# A nanobody around a target tyrosine

One tyrosine stands out on our target, a predicted transcriptional regulator from Methanopyri with a winged helix-turn-helix DNA-binding domain. All three loops of the starting nanobody touch it. Every structure and outcome here comes from computation, with no affinity measured.

Target sequence: MLADVPFVTVRRLNVTVRDVLRCVLGLRDVEVDTYFALLERGEATVYDLAEELDRDRTTVQKALKSLVYAGLVTRRKETRPRGGFVYVYKAVPFEEARKIVLRALDEWYEAVKDALERADVPRSGPE

Starting nanobody, numbered sequentially rather than by antibody convention: QVQLVESGGGLVQAGASLRLSCAASGSASNFINAIMGWYRQAPGKQRELVAAIRTLLRKINYADSVKGRFTISRDRAKNMVYLQMNSLKPEDTAVYYCNFYSIFFGEEVESWGQGTQVTVSS

Predicted structure:
């Protein structure tokens, strides 16, 4: 049992980048998976990502919408060889994502602080 | 679940200033990364964006017709968004609506205020 515990988990203080992205930015696991896949690949279409992640295209499209909205992903139109367009998505560098996350933490801190300074002591019981 | 209440509209002469206010309420998670802003609709026209701020990215967009005259700002502590409108023109006459949009855990939230009338006379 002792040897089965990964050193990585223990040494990382039980808080992962995934946990941070989920909790701080309100991203689902599929958004985080999509973001990491884009970081690794550099660029991808929704079709590439749906295949890699083994997810339907609609799920990945929604994930990409959330990531673009959060500022973690950008997109461009690209002309296909046989005509028409496809969106090509790219993750922002992790250095930029880190700044966005830290700003969001600051916003959470201020929101929590303001709520606590304005709150009356909560009363017990379901109301 | 975000509620918006506008105030500050009125009748003014061309060249005057007005400041619109939008009070927002809702869960704190909705305001961490939101787009908040102002749209306007003149009679017989489509509702158009005037100004918007992305709270987390701190990116501001203005319609070309208002650049240099209007300023959007946010008071995070009071959960307010303001539109300072200077050098008003008759073509700025419209109902101004506060707008909110966010995505959090895949849930999209969009809200509109009831609107406040701005009328600019010649």
């Amino acid at each position: 049992m002792l040897a089965d515990v990964p050193f990585v988990t223990v040494r990382r203080l039980n808080v992962t980048v995934r946990d941070v992205l989920r909790c701080v930015l309100g991203l689902r696991d599929v958004e985080v998976d999509t973001y990491f896949a884009l970081l690794e690949r550099g660029e991808a279409t929704v079709y590439d990502l749906a295949e890699e992640l083994d997810r339907d295209r609609t799920t990945v499209q929604k994930a990409l919408k959330s990531l673009v909205y959060a500022g973690l992903v950008t997109r461009r139109k690209e002309t296909r060889p046989r005509g028409g367009f496809v969106y090509v998505y790219k993750a922002v560098p992790f250095e930029e994502a880190r700044k966005i996350v830290l700003r969001a933490l600051d916003e959470w801190y201020e929101a929590v602080k303001d709520a606590l300074e304005r709150a009356d002591v909560p009363r017990s019981g379901p109301e | 679940q975000v509620q918006l209440v506008e105030s500050g509209g009125g009748l003014v002469q061309a060249g005057a200033s007005l400041r619109l206010s939008c009070a927002a309420s809702g869960s704190a998670s909705n305001f961490i990364n939101a787009i908040m802003g102002w749209y306007r609709q003149a009679p017989g026209k489509q509702r158009e964006l005037v100004a918007a701020i992305r709270t987390l990215l701190r990116k501001i967009n203005y319609a070309d017709s208002v650049k240099g005259r209007f300023t959007i700002s946010r008071d995070r502590a009071k959960n307010m968004v303001y539109l300072q409108m200077n050098s008003l023109k008759p073509e700025d006459t419209a109902v101004y609506y506060c707008n909110f949009y966010s995505i959090f855990f895949g849930e999209e939230v969009e809200s509109w205020g009831q609107g406040t009338q701005v009328t600019v006379s010649s």

The tyrosine is Tyr69, on a helix with Lys65 and Ser66. The nanobody also meets the target's Gly26 loop and a helix running from Ile100 past Trp108. Each round mutates the baseline, our best design so far.

## Tyr69 and the Gly26 loop

Does N33L+I103Q cost us anything in binding? Yes, predicted binding falls. The binder's Asn33 in CDR1 and Ile103 in CDR3 both rest against the target's Tyr69. Glutamine may be too polar for that packing, but the variant has no reliable pose to inspect.

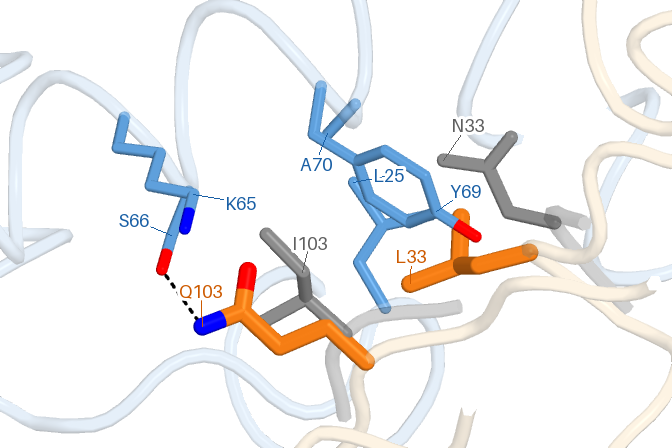
N33L+I103Q near the target's Tyr69, with old side chains gray, new ones orange and target residues blue. Dashes in these pictures mark polar contacts in a single prediction; the description keeps to bonds found in a majority of the models.

How would A34P+Y101F+F105G change engagement with the target? Modelled engagement weakens, with no dependable pose. Proline constrains CDR1, the binder's Tyr101 loses its hydroxyl beside the target's Tyr69, and glycine removes a ring from the target's Gly26 loop. Any could contribute.

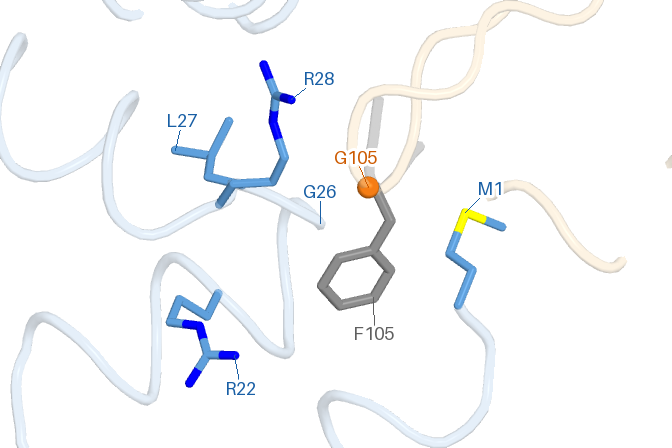
F105G by the target's Arg22, Gly26, Leu27 and Arg28.

Is binding diminished in the S29L+N33V+F104L variant? Yes, by prediction, and its placement is uncertain. In the baseline, the binder's Ser29 and Phe104 touch the target's Trp108, while Asn33 meets Tyr69. Reshaping all three may spoil the fit.

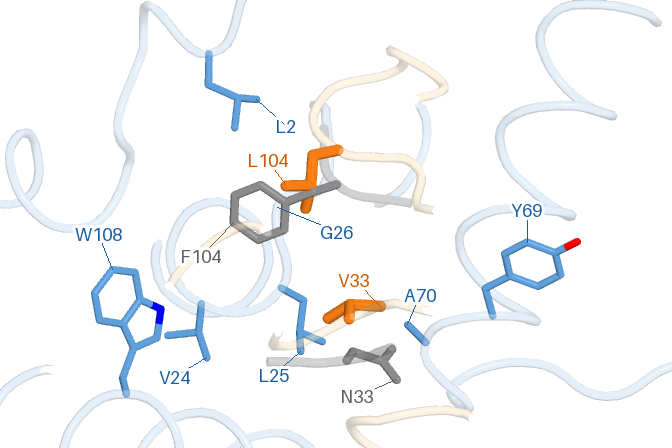
F104L and N33V near the target's Leu25, Tyr69 and Trp108.

Does S102T+F105M favour or disfavour binding? It favours predicted binding and becomes the baseline. The binder's Thr102, like serine, only grazes the target's Tyr69. Met105 keeps its backbone hydrogen bond and packing with the target's Gly26, but gives up Arg22, Leu27 and Arg28. The binder's Arg74 also loses its salt bridge to the target's Glu107, so the contacts don't explain the gain.

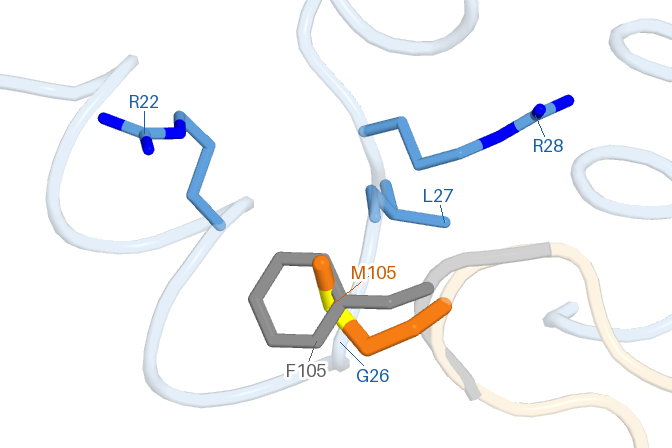
F105M beside the target's Gly26 loop.

## CDR1 and CDR3 across the site

True or false: would I32V+A34L+G106R cost some binding? True, the predicted loss is large, and no trustworthy pose emerges. Valine shortens the binder's Ile32, which lies against the target's Ala104, Glu107 and Trp108. Leucine adds bulk near Tyr69, while arginine brings charge near the target's positive Arg28 and Lys62, possibly repelling them.

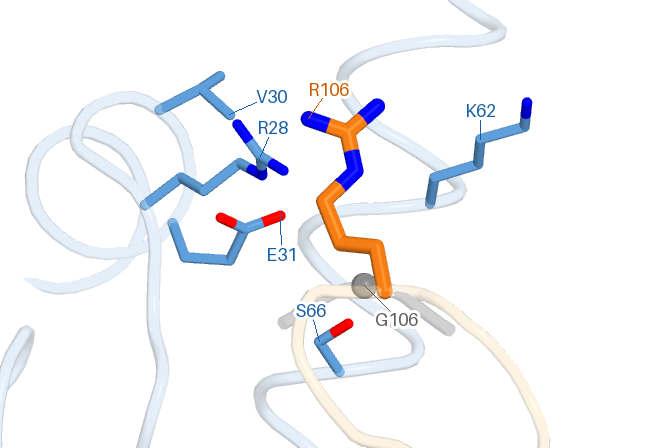
G106R near the target's Arg28, Glu31 and Lys62.

Suppose we introduce I32W+T102F+I103H: what happens to binding? It is expected to weaken greatly. Three rings replace smaller binder side chains, one facing the target's Trp108 and two near Tyr69. Crowding is plausible, though unconfirmed without a reliable pose.

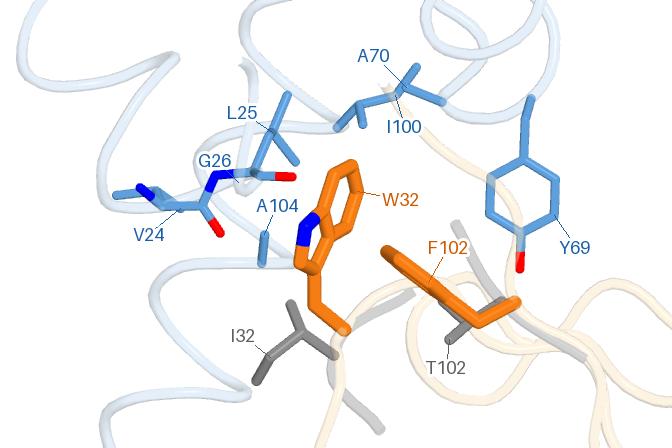
I32W and T102F, laid onto the earlier design's pose, near the target's Val24, Tyr69 and Ala104.

## CDR2 and the Arg103 helix

Does R54H+M105G cost us anything? Yes, computed binding drops. The binder's His54 still hydrogen-bonds to the backbone of the target's Tyr69, and Gly105 to that of Gly26, but both positions lose their packing. A new salt bridge from the binder's Arg58 to the target's Glu107 apparently cannot compensate.

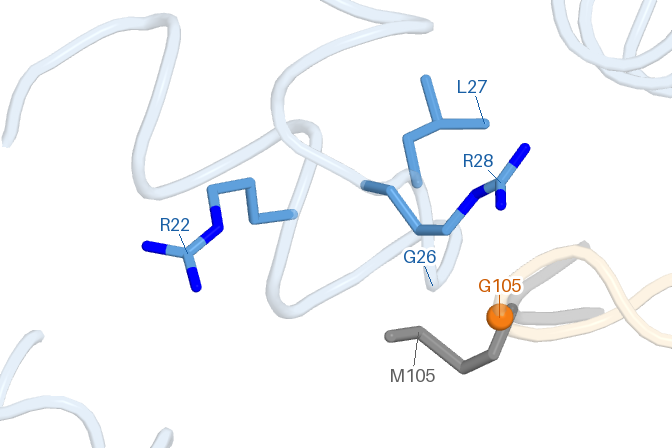
M105G beside the target's Gly26 and Leu27.

How would R58D change engagement? It weakens predicted engagement. The binder's Arg58 sits against the target's like-charged Arg103, and aspartate turns that pairing into a salt bridge. Arg74 regains its bridge too. Yet the binder's Leu56 loses its packing on the target's Ile100 and its backbone hydrogen bond to Arg103, which may matter more than exposed charge pairs.

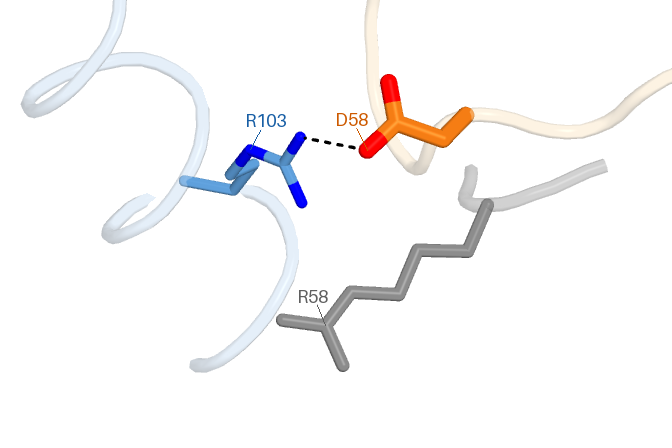
R58D beside the target's Arg103.

Is binding diminished with I32L+T102F+F104A? Yes, sharply in the model, which finds no convincing pose. Alanine removes the binder's ring from the target's Leu25, Gly26 and Trp108, while leucine reshapes another Trp108 contact. T102F now appears in two large losses, though never alone.

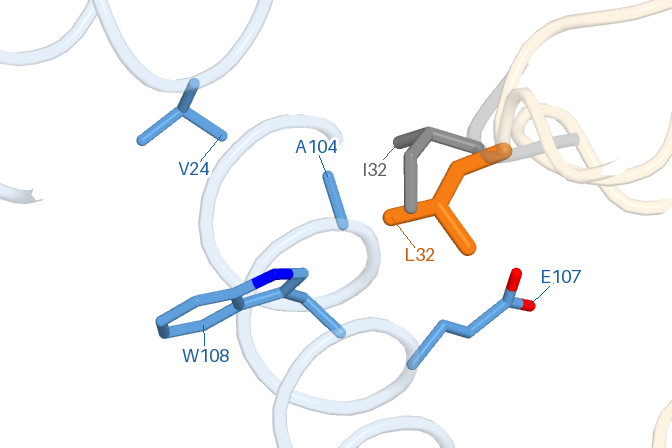
I32L near the target's Ala104, Glu107 and Trp108.

Does T55Q+L56W favour or disfavour binding? It disfavours predicted binding. The binder's Gln55 gains packing on the target's Glu107, but Trp56 leaves leucine's place against Ile100, Arg103 and Ala104 for Tyr69 and Ala70. The binder's Arg54 loses its hold on Tyr69, perhaps displaced by the large ring.

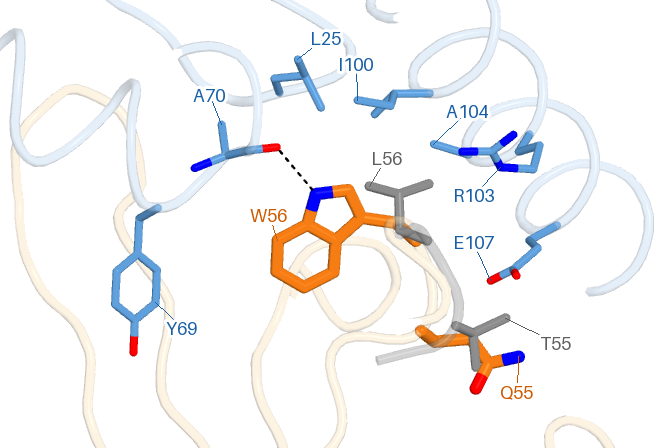
L56W and T55Q among the target's Tyr69, Ala70, Arg103 and Glu107.

True or false: would L56I+R58A cost some binding? True, the computed binding is weaker. The binder's Ile56 packs where leucine did but lacks the backbone hydrogen bond to the target's Arg103, and Ala58 makes no lasting contact. Again, removing the like charge brings no net benefit.

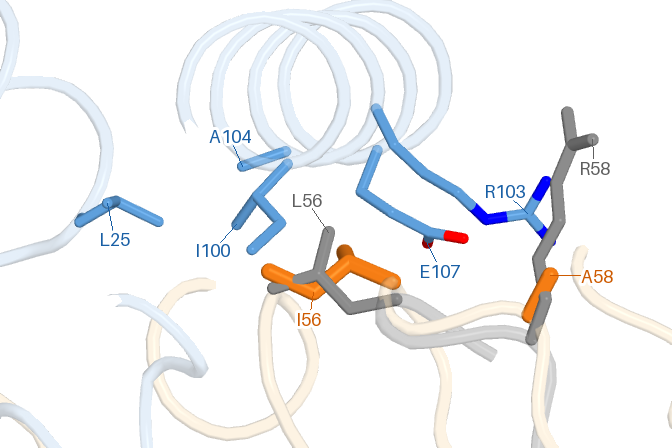
L56I and R58A near the target's Ile100, Arg103 and Ala104.

## From Trp108 back to Tyr69

Suppose we introduce I32W alone: what happens? Binding is predicted to weaken. The binder's tryptophan keeps the target's Ala104 and Trp108 and trades Glu107 for Val24. The binder's Thr102 gains a hydrogen bond to Tyr69, but Ser29 loses Trp108, suggesting that the bulk shifts CDR1.

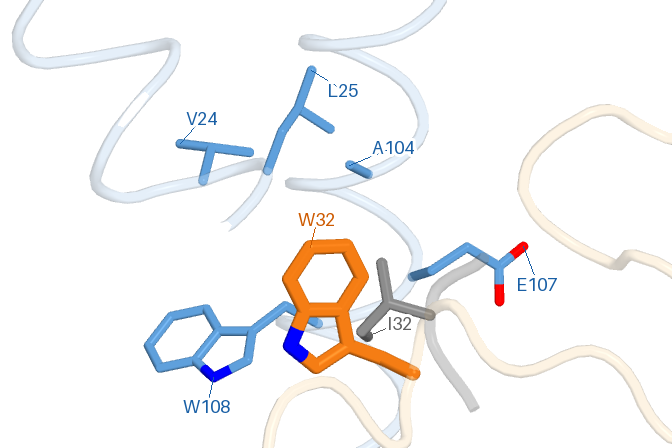
I32W near the target's Val24, Ala104 and Trp108.

Does I35L cost us anything? No, it gains predicted binding and becomes the baseline. The binder's Leu35 retains isoleucine's packing on the target's Tyr69 and adds a backbone hydrogen bond to it. Moving the branch away from the backbone may allow a closer approach.

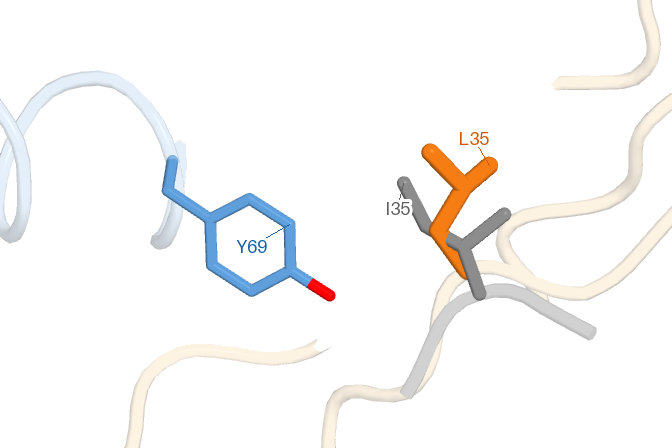
I35L beside the target's Tyr69.

How would I32W+T102N+F104L change engagement? Modelled engagement weakens. The binder's Asn102 packs against and hydrogen-bonds to the target's Tyr69, and Trp32 keeps isoleucine's partners. However, the binder's Leu104 only brushes Gly26, Asn33 stops packing on Tyr69, and Ser29 again loses Trp108. Those losses may outweigh the new bond.

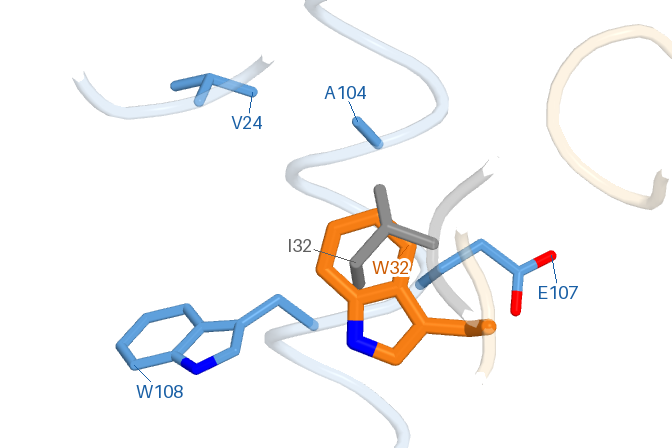
I32W by the target's Ala104, Glu107 and Trp108.

Is binding diminished with Y101K+F104R? Yes, the prediction is weaker. The binder's Lys101 keeps the backbone hydrogen bond to the target's Tyr69 but loses the packing. Arg104 reaches the backbone of the target's Cys23 while leaving Leu25 and Trp108. Charged chains seem poor substitutes for these rings.

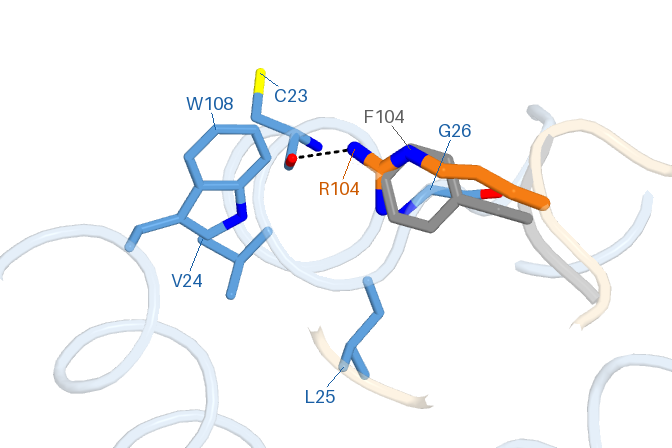
F104R near the target's Cys23, Gly26 and Trp108.

Does N33L+L56P+Y101L favour or disfavour binding? It strongly disfavours predicted binding. The binder's Leu33 keeps asparagine's contacts and adds the target's Ala70. Packing also survives at binder positions 56 and 101, but Pro56 loses the backbone hydrogen bond to the target's Arg103, and Leu101 and Leu35 lose theirs to Tyr69. Packing alone appears insufficient.

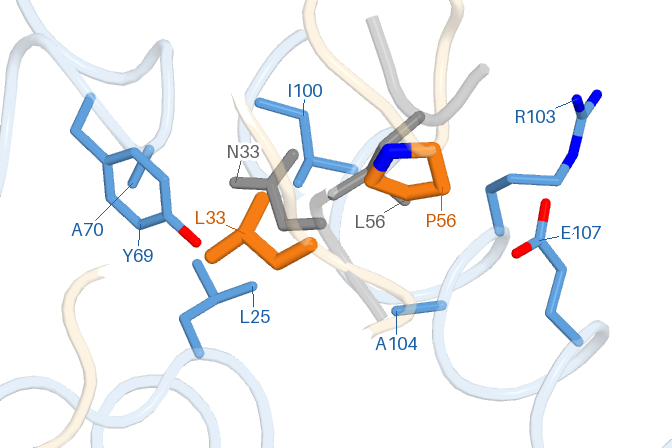
L56P and N33L near the target's Tyr69, Ala70 and Arg103.

True or false: would N30L+R54Q+Y101F cost some binding? False, predicted binding improves, and we keep all three. The binder's Gln54 and Phe101 preserve their packing and hydrogen bonds with the target's Tyr69; position 101 bonds through its backbone, so it needs no hydroxyl. Leu30, like asparagine, has no steady contact. The binder's Leu57 gains the target's Ala70, while Phe104 loses Leu25 and Trp108. These contacts don't clearly explain the gain or credit one mutation.

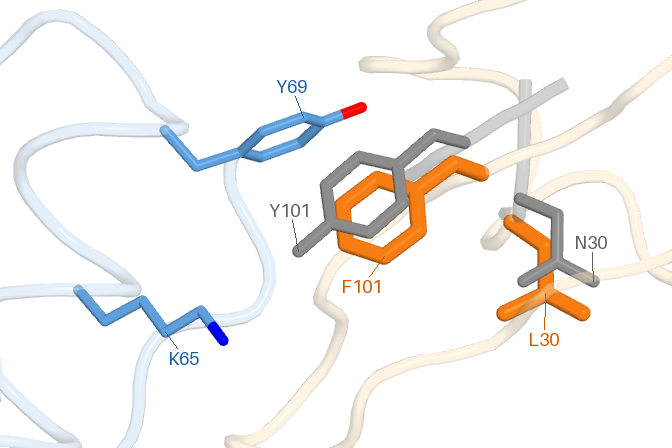
Y101F and N30L, with the target's Lys65 and Tyr69.

## The whole interface

The best design carries N30L+I35L+R54Q+Y101F+S102T+F105M. It has a confident modelled interface and far better predicted binding than the start.

Final nanobody: QVQLVESGGGLVQAGASLRLSCAASGSASLFINALMGWYRQAPGKQRELVAAIQTLLRKINYADSVKGRFTISRDRAKNMVYLQMNSLKPEDTAVYYCNFFTIFMGEEVESWGQGTQVTVSS

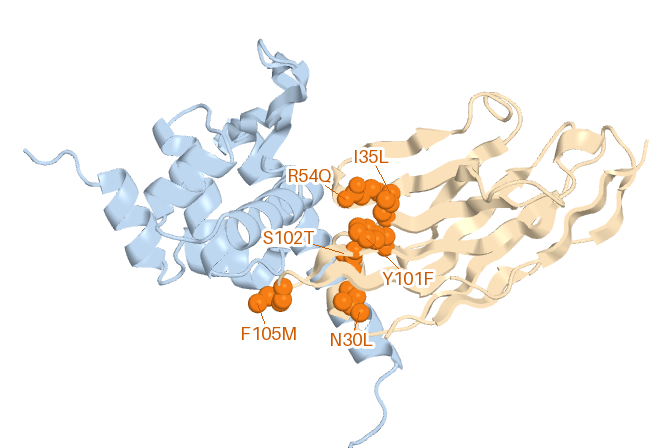
The final complex, with the target pale blue, the binder pale orange and side chains that differ from the start as orange spheres.

What does this target want? The predictions favour surrounding its Tyr69 with both packing and hydrogen bonds involving backbone atoms. The binder's Asn33, Leu35, Gln54 and aromatic Phe101 supply both, with compact Thr102 and hydrophobic Ile103 alongside.

Along the target's Arg103 helix, they favour medium aliphatic side chains at binder positions 32, 56 and 57, with Leu56's backbone bond intact and Arg58 retained. At the Gly26 loop, they favour the binder's Phe104 and a flexible, hydrophobic Met105 that keeps the backbone pairing. Around the edge, the binder's Glu107, Glu108 and Arg76 form salt bridges with the target's Lys62, Lys65 and Glu107, respectively.

The predictions argue against tryptophan at binder position 32, and against buying a salt bridge at the expense of neighbouring contacts. More tentatively, since these mutations come in groups, they discourage rings at 56 or 102, glycine at 105 and charged replacements for the rings at 101 and 104.